# Mutating a nanobody against a DUF1120 domain-containing protein

A loop methionine, with its long, flexible, sulfur-bearing side chain, is the most distinctive residue at this binding site. The target is a DUF1120 domain-containing protein from Erwiniaceae, possibly a single domain of it, and the binder is a 118-residue nanobody. All structures and outcomes here are computed, not measured, with binding judged from predicted interfaces.

Target sequence: MELKRMLSAITLLTGMMLSTVVPASTQATLQIRGTIQPASCDIRFDGGGILDWQQISAASLSSSKSTPLTTKNIKLNISCDTPTLFAVRARDIAQKAGEAKIDGKAAETSFSLGATEAGKNIGAYRIHTPADRSMVDGHPMQKITVSADEGKSWAEAKGSVLWKYQGEELVSFTSDMLRVPIPAKNVVFDMNVTPWIVALDALGTSDEVTIAGSATFDIVYL

Starting nanobody: QVQLQESGGGLVQAGGSLRLSCAASGYPFSLLDMGWYRQAPGKEREFVAAINTVGATAYADSVKGRFTISRDNAKNTVYLQMNSLKPEDTAVYYCAASRGEVGGEDYWGQGTQVTVSS

In silico complex, binder last:
């Protein structure tokens, strides 16, 4: 015990004498750190996502045909932490979603304006996005591309798209050359919204009717 | 900088199959979007198919269901499997690449001839 402690003390002193050569460490540690995280994007409409046609004069509406209202513009903004491959899908959540018609014709692009108290469809609205007024990372969007199969395959929408209400079609953007989605950090979809009120004869009432369209737009990570 | 070399072109009977290959070098292949274009005599170059870095695909309507694009990142190669070939598929087929960014450079191969006989 004592000799081991003296030899340890001499070894410590010799080690301290060798360690007085020790102004430099004989070992250095490198740590590799980081976190793998899912992509994170925020999706948001300008103006709180509200378009309001206020009071619509019955005198401005047709008795026998659908009447278009003034087109209003809104922007859908997507902002991601890093360049991200994504698409957006729209889904109609209004009353009578899937039953809206323009001049008696159904379309996958006809979002519902809701129903009267008697359950009659009030009309439809269409949402149109032109690529050349939309933005990708501060540049005009070159092409819009769409998928009907959850992002497996893509087809070019020529310069613009009419959004579909069922939530089955994915909408993304692409370059001039290839028709597949490209990654982006900041995207703006320009949206022109045009309501169409059914013929007054089809409404079945002269009472005040409230337009109450509603849709969700969801990010789909690719 | 990116260099593309096509292979696998040739003469084939209508209804036959052919597989084109394109080897890429000079840039990390896993970061390239890849595609195929074709040009028939007297016509403009037209889009055929593309595949991005995560395997999403796009096809021209004229080839959908008959052609399949795929990629092998381990071999830095993109493929075009062409089935049920028709005389109107006769063209020079060009491999194309892009860095998958807005305003990014486009790269082209020299082309490979595909001839479909009646």
């Amino acid at each position: 015990m004592e000799l081991k402690r003296m030899l340890s003390a001499i070894t410590l002193l010799t080690g301290m004498m060798l360690s007085t050569v020790v102004p430099a460490s004989t070992q250095a540690t490198l740590q590799i750190r980081g976190t793998i995280q899912p992509a994170s994007c925020d999706i948001r409409f300008d103006g709180g996502g509200i378009l309001d046609w206020q009071q619509i004069s019955a005198a401005s509406l047709s008795s026998s045909k659908s009447t278009p209202l003034t087109t209003k513009n809104i922007k859908l903004n997507i902002s991601c932490d890093t360049p991200t491959l994504f698409a957006v899908r729209a889904r109609d959540i209004a009353q009578k979603a899937g039953e809206a018609k323009i001049d008696g014709k159904a379309a996958e692009t006809s979002f519902s304006l809701g129903a009267t108290e008697a359950g009659k469809n009030i009309g439809a609205y269409r949402i149109h996005t032109p690529a050349d007024r939309s933005m990708v990372d501060g540049h005009p969007m070159q092409k819009i591309t769409v998928s009907a199969d959850e992002g497996k395959s893509w087809a070019e929408a020529k310069g613009s798209v009419l959004w579909k209400y069922q939530g089955e079609e994915l909408v993304s953007f692409t370059s001039d050359m290839l028709r597949v989605p490209i990654p982006a950090k900041n995207v703006v979809f320009d949206m022109n919204v045009t309501p169409w009120i059914v013929a007054l004869d089809a409404l079945g009432t002269s009472d005040e009717v409230t337009i109450a369209g509603s849709a969700t737009f969801d990010i789909v990570y690719l | 900088q990116v260099q593309l070399q096509e292979s696998g072109g040739g003469l084939v009977q209508a209804g036959g199959s052919l597989r084109l290959s394109c080897a890429a070098s000079g840039y990390p292949f896993s970061l390239l979007d890849m595609g195929w274009y074709r040009q028939a005599p007297g016509k403009e170059r037209e889009f055929v198919a593309a595949i991005n870095t995560v395997g999403a695909t796009a096809y021209a309507d004229s080839v959908k269901g008959r052609f399949t694009i795929s990629r092998d990142n381990a071999k830095n190669t993109v493929y075009l499997q062409m089935n049920s070939l028709k005389p109107e598929d006769t063209a020079v087929y060009y491999c194309a690449a892009s860095r998958g960014e807005v305003g990014g450079e486009d790269y082209w191969g020299q082309g490979t001839q595909v001839t479909v006989s009646s």

Numbering runs sequentially along each chain, without an antibody scheme. The methionine is target M177, and at the start it is surrounded by binder Y37, A96, D106 and W108. The binder's CDR2 loop pairs its backbone with target K152 and W154 through T57, while CDR3 reaches target V136 and H139 through V102.

Each round mutates the working design, meaning the highest-ranked binder so far. Mutated positions always belong to the binder.

## Round 1: A56G/S98E

What happens when A56→G removes a methyl group in CDR2 and S98→E puts a longer, acidic side chain in CDR3?

Prediction: The variant ranks higher and becomes the working design.

S98 only grazes target M177 and L178. E98 lies against both and hydrogen-bonds to target S175, so its extra reach plausibly helps, although the mutations are not separated. Position 56 keeps its light contacts. Elsewhere, binder D33, A58 and A96 lose some packing, and binder D61 comes near the similarly charged target E156.

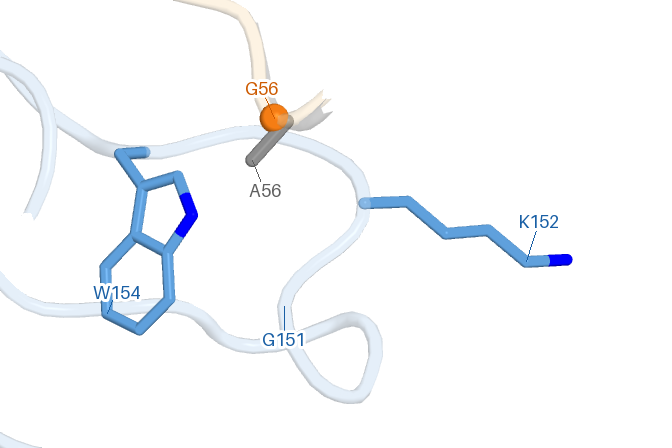
A56→G beside target G151, K152 and W154, with the old side chain gray, the new one orange and target residues blue. Dashes in these pictures mark polar contacts in a single prediction; the description keeps to bonds found in a majority of the models.

## Round 2: T53I

How does T53→I, which makes a CDR2 side chain larger and wholly nonpolar, change the picture?

Prediction: It ranks lower, so T53 stays.

Isoleucine turns a faint touch on target L85 into hydrophobic packing. However, binder N52 loses its hydrogen bond to the target P181 backbone, and binder A50 loses its packing with target V180. These losses may outweigh the gains, which include binder A58 meeting target R179 and the easing of the D61 charge repulsion.

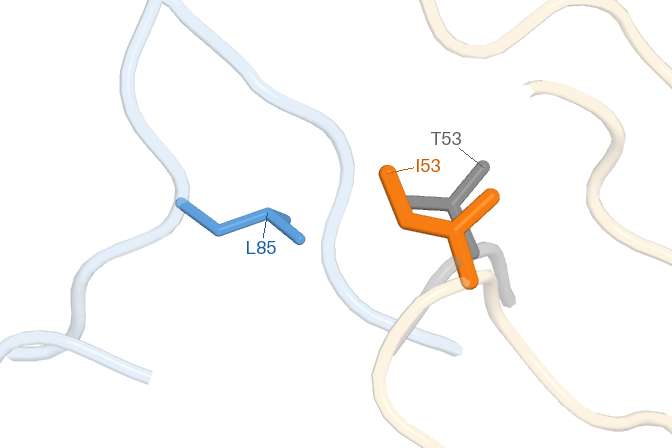
T53→I next to target L85.

## Round 3: G35L/G55L

What comes of G35→L/G55→L, replacing glycines in CDR1 and CDR2 with leucines?

Prediction: The pair underperforms badly in silico and is dropped.

G35 sits at the edge of target L178, and G55 at the edge of target K152. The variant has no reliable modelled pose, so its contacts are unknown. Leucine may crowd either spot or disfavor a backbone shape that glycine allows.

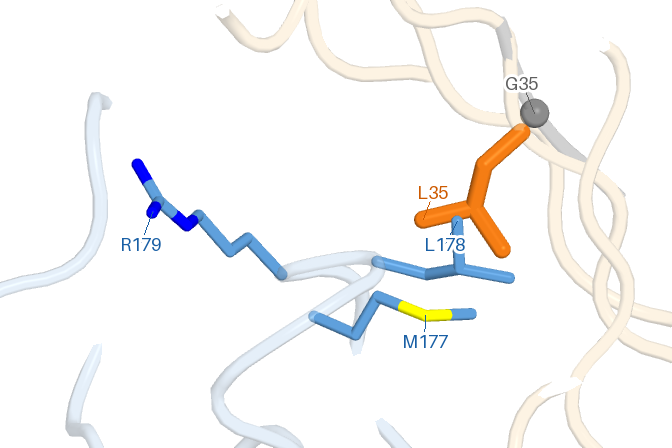
G35→L near target M177, L178 and R179, with the variant overlaid on the earlier design's pose.

## Round 4: I51L/N52Y

How does CDR2 respond to I51→L/N52→Y, an isomer swap beside a new aromatic ring?

Prediction: This variant ranks far lower and is set aside.

I51 makes only slight contact with target V180, whereas N52 rests against it and hydrogen-bonds to the target P181 backbone. No convincing complex emerges for the variant. Replacing a compact, bonded amide with a ring is the likelier cause, but L51 may contribute.

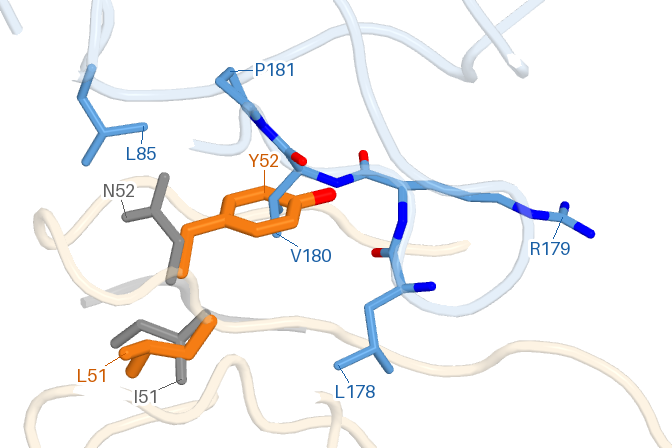
I51→L/N52→Y near target L85, V180 and P181, with the variant superimposed on the earlier design's pose.

## Round 5: D33E/G35F

What follows when D33→E/G35→F lengthens an acid and adds a phenyl ring in CDR1?

Prediction: The result ranks far below the working design, which is unchanged.

Both original residues lightly touch target L178, and D33 also skims target V180, P181 and I182. The variant cannot be placed with confidence. As in round 3, position 35 gains bulk, which suggests limited room there, although each change comes with a second mutation.

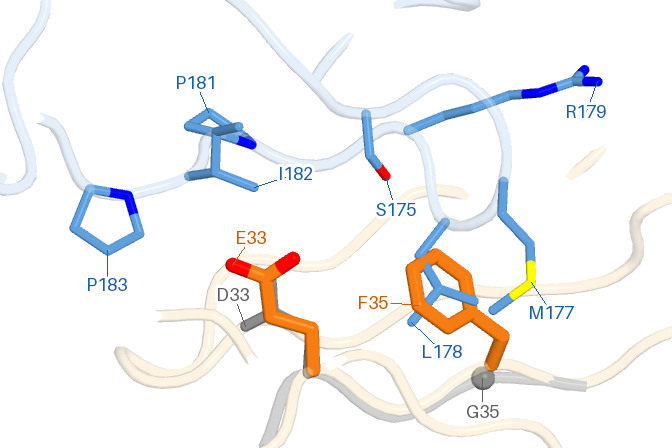
D33→E/G35→F near target M177, L178 and I182, with the variant laid over the earlier design's pose.

## Round 6: A58S/D106S

What do two serines bring, through A58→S in CDR2 and D106→S in CDR3?

Prediction: Together they outperform the working design in silico, and both are carried forward.

A58 has only glancing contacts, but S58 hydrogen-bonds to the backbone of target W154 and R179. A small hydroxyl suits such backbone groups because it adds polarity with little bulk. S106 keeps the aspartate's contact with target M177 while removing a charge beside that nonpolar side chain. Either change could explain the gain.

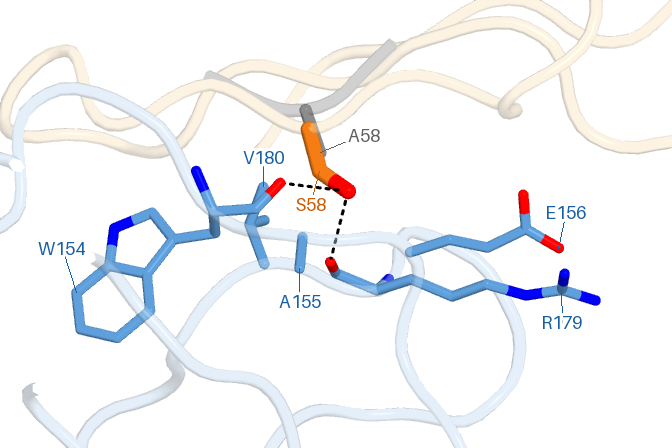
A58→S among target W154, R179 and V180.

## Round 7: D33Y/G100A

Where does the design land with D33→Y/G100→A, a ring in CDR1 and a methyl group in CDR3?

Prediction: It ranks much lower, and neither mutation is kept.

D33 borders target L178, V180 and I182, and G100 brushes target P183. The variant's placement is too uncertain to interpret. Tyrosine may be too large here, or alanine may restrict the shape of CDR3.

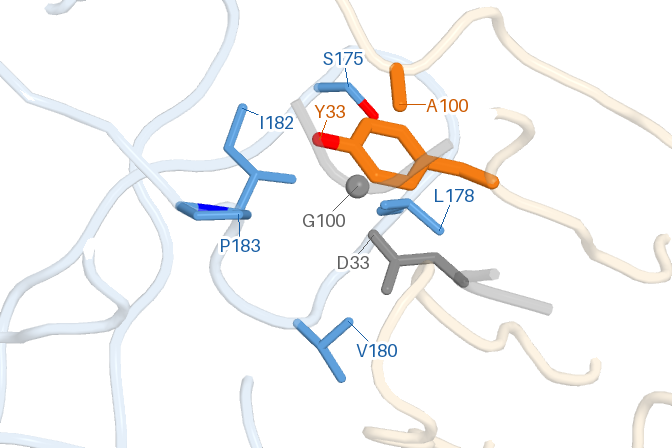
D33→Y/G100→A near target L178, V180, I182 and P183.

## Round 8: G103N

What is the effect of G103→N, which gives a CDR3 glycine an amide side chain?

Prediction: The mutation ranks higher and joins the working design.

G103 has no consistent contact with the target, while N103 hydrogen-bonds to target H139. An amide can donate or accept a hydrogen bond, making it a versatile partner for histidine. This mutation is made alone, so the predicted gain belongs to it, most likely through that bond.

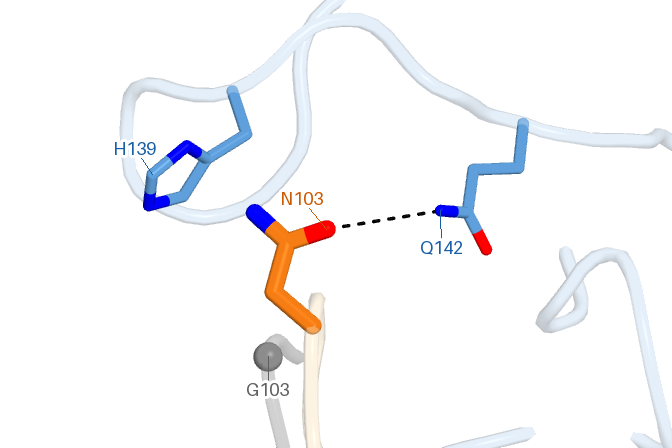
G103→N beside target H139 and Q142.

## Round 9: E101P

How does CDR3 take E101→P, which trades a flexible acid for a rigid ring?

Prediction: The variant underperforms by a wide margin in silico, and E101 remains.

E101 just reaches target I182, while P101 lightly touches target D137 and P183. Such small contact changes do not explain the drop. Proline restricts the backbone and lacks an amide hydrogen, so it may disturb the loop carrying binder V102 and N103.

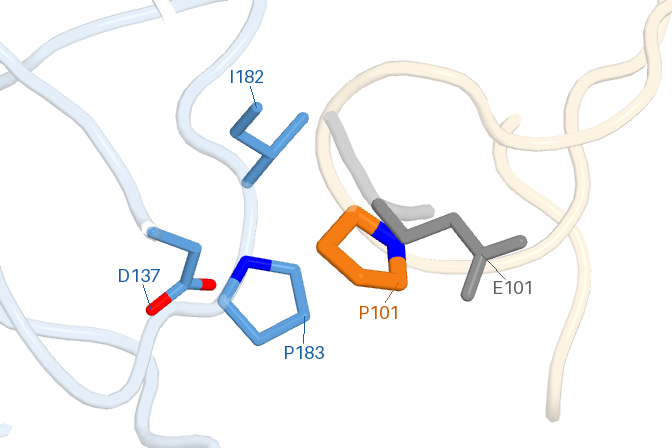
E101→P near target D137, I182 and P183.

## Round 10: D33T/E101G

What happens when D33→T/E101→G removes an acid from both CDR1 and CDR3?

Prediction: The variant ranks about level with the working design, which stays in place.

T33 settles against target L178, which D33 only skims, and G101 makes faint contact with target I182 and P183. Binder T57 loses a hydrogen bond to the target K152 backbone. Neither acid appears essential, and the added packing brings no net gain.

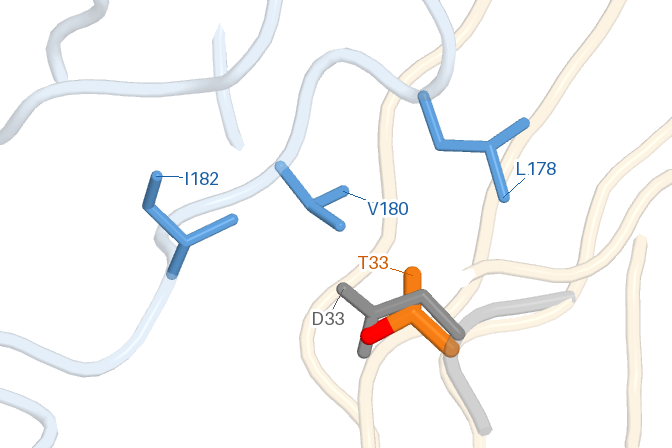
D33→T near target L178, V180 and I182.

## Round 11: D33F/A97F

How do two phenylalanines fare, with D33→F in CDR1 and A97→F in CDR3?

Prediction: They rank far lower and are discarded.

F33 makes much fuller contact than aspartate, covering target L178, V180, I182 and P183. F97 merely grazes target M177 and loses alanine's light touch on target L178. Although binder S58 gains packing, binder F47 loosens from target L178 and binder A50 from target V180. The rings may make their room at the expense of the existing fit.

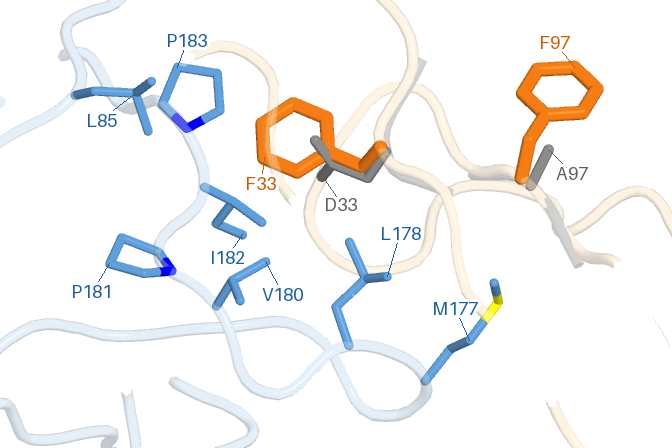
D33→F/A97→F near target M177, L178, V180, I182 and P183.

## Round 12: G100I/V102F

What does extra hydrophobic bulk do in CDR3, through G100→I/V102→F?

Prediction: In silico, the pair underperforms heavily and is not retained.

I100 presses against target P183, which glycine only brushes. F102 keeps valine's contacts with target V136 and H139 and adds target I182. The contacts therefore do not account for the outcome. Rounds 7 and 12 both replace G100, hinting that the loop needs its flexibility, but neither isolates it.

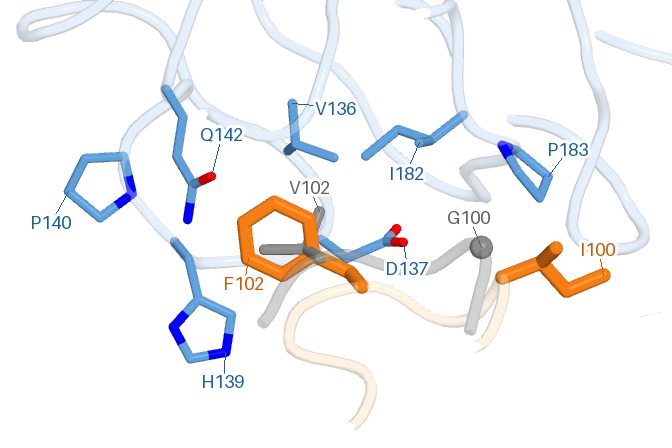
G100→I/V102→F among target V136, H139, I182 and P183.

## Round 13: A96L/N103K

What results from A96→L/N103→K, placing a leucine and a long basic side chain in CDR3?

Prediction: The variant ranks lower, leaving A96 and N103 in place.

K103 gives up the hydrogen bond to target H139 and only skirts target V136 and I182. L96 fits more closely against target M177 and L178 than alanine does, and binder S58 gains packing, but binder S106 loses its hold on M177. The missing histidine bond is a plausible cause, consistent with round 8.

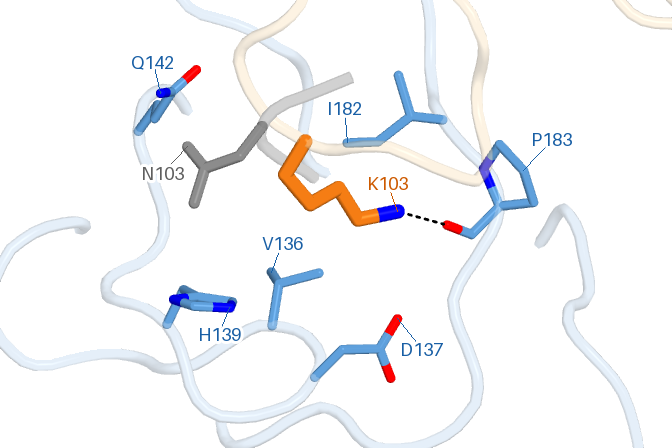
N103→K near target V136, H139 and I182.

## Round 14: E98N/E101R

How does the design respond to E98→N/E101→R, turning two CDR3 acids into an amide and a base?

Prediction: It falls far lower in the ranking, and both glutamates stay.

The shorter N98 still meets target L178 but loses the target S175 hydrogen bond and the packing with target M177. R101, like glutamate, makes only marginal contacts. Binder F47 and A50 also loosen from L178. Lost reach at position 98 is a reasonable explanation, though the charge reversal could matter too.

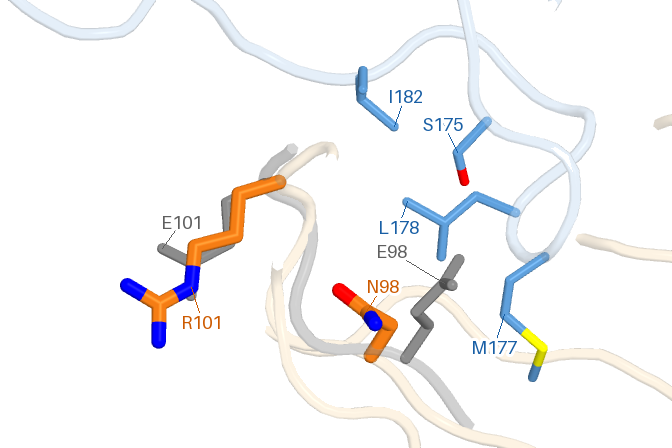
E98→N/E101→R near target S175, M177, L178 and I182.

## Round 15: S58A/E98S

What if S58→A/E98→S restores the starting residues at one CDR2 and one CDR3 position?

Prediction: The reversion ranks far lower, so S58 and E98 are kept.

A58 rests against target W154 and R179 but cannot make serine's hydrogen bond to the W154 backbone. S98 keeps contact with target L178 while losing its hold on target S175 and M177, and binder A50 loosens from target V180. At least one of S58 and E98 evidently matters, but their shares remain unknown.

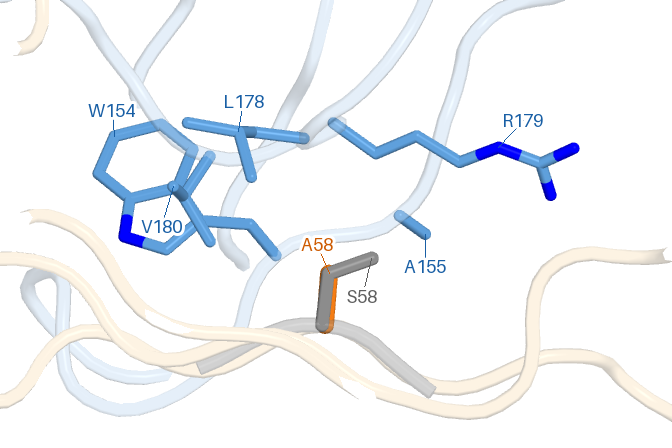
S58→A beside target W154 and R179.

## Round 16: E101G

What does E101→G do on its own in CDR3?

Prediction: The ranking is essentially unchanged, and the working design keeps E101.

Glutamate grazes target I182, and glycine grazes I182 and P183. The side chain seems dispensable, which suggests that proline's effect in round 9 comes from backbone restriction. It also implies that D33→T is roughly neutral in round 10.

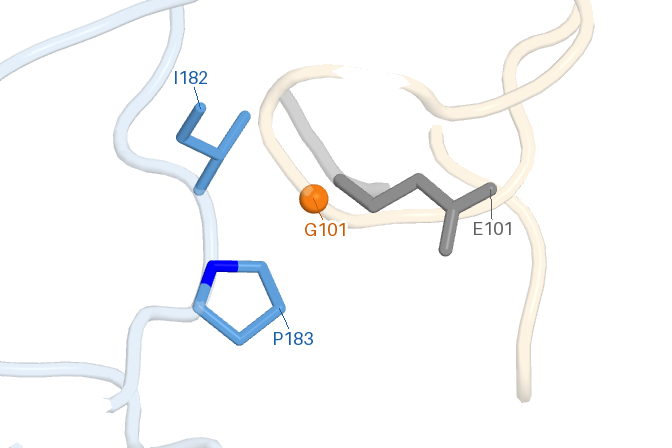
E101→G near target I182 and P183.

## Round 17: V54T

How much difference does V54→T make, exchanging a methyl group for a hydroxyl in CDR2?

Prediction: The variant underperforms sharply in silico, and V54 stays.

Both residues lie against target L85. Elsewhere, binder S58 gains packing with target R179 and binder A50 loses it with target V180. These modest shifts do not fully explain the drop. Threonine has nearly valine's shape, so the cost may come from holding a polar group against leucine.

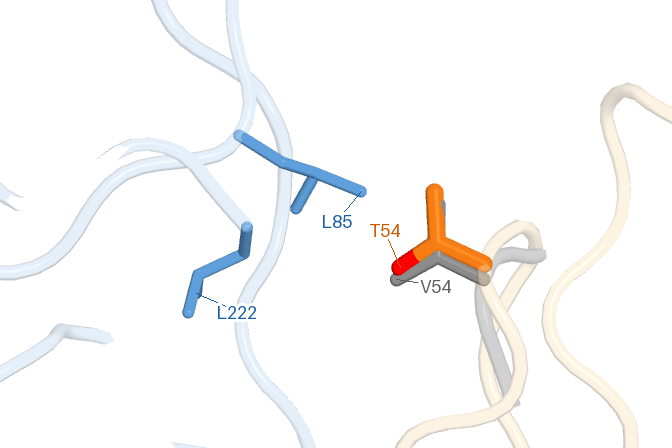
V54→T beside target L85 and L222.

## What this target wants from a binder

The best design overall is the working design from round 8, carrying A56→G/A58→S/S98→E/G103→N/D106→S. It ranks far higher than the start, and its interface is predicted with confidence.

Final nanobody: QVQLQESGGGLVQAGGSLRLSCAASGYPFSLLDMGWYRQAPGKEREFVAAINTVGGTSYADSVKGRFTISRDNAKNTVYLQMNSLKPEDTAVYYCAAERGEVNGESYWGQGTQVTVSS

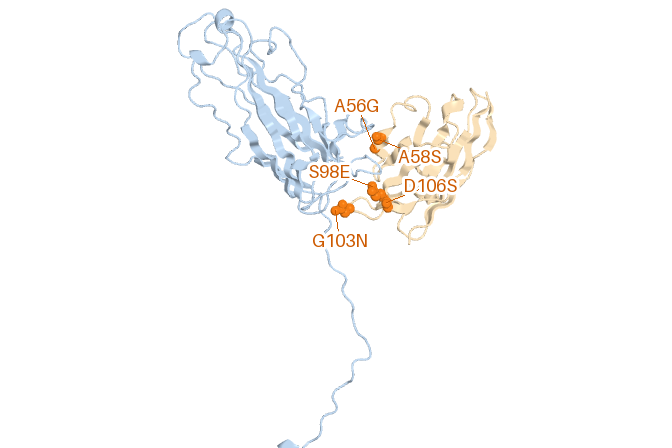
The final complex, with the target pale blue, the binder pale orange and side chains that differ from the start as orange spheres.

The predictions favor a binder that covers the target stretch from M177 to V180. Binder Y37, S106 and W108 surround M177, with Y37 also bonding to its backbone, while binder F47 and A50 cover the residues that follow. Of these, only position 106 is varied. At binder position 98, glutamate is favored over the shorter residues tried, apparently because it can lie along M177 and L178 and still reach target S175.

In CDR2, the models favor compact polar residues facing the target backbone: binder N52 to target P181, T57 to K152 and W154, and S58 to W154. Binder position 54 does better with nonpolar valine against target L85. In CDR3, binder V102 meets target V136 and H139, and an asparagine at 103 bonds to that histidine, giving the only gain traced to a single mutation.

The predictions disfavor isoleucine at binder position 53, threonine at 54 and proline at 101. They also caution against rings at 33 and 52 and against replacing glycines 35, 55 and 100, though that evidence comes from paired mutations. Overall, they favor well-placed hydrogen bonds that preserve the existing fit over added hydrophobic bulk.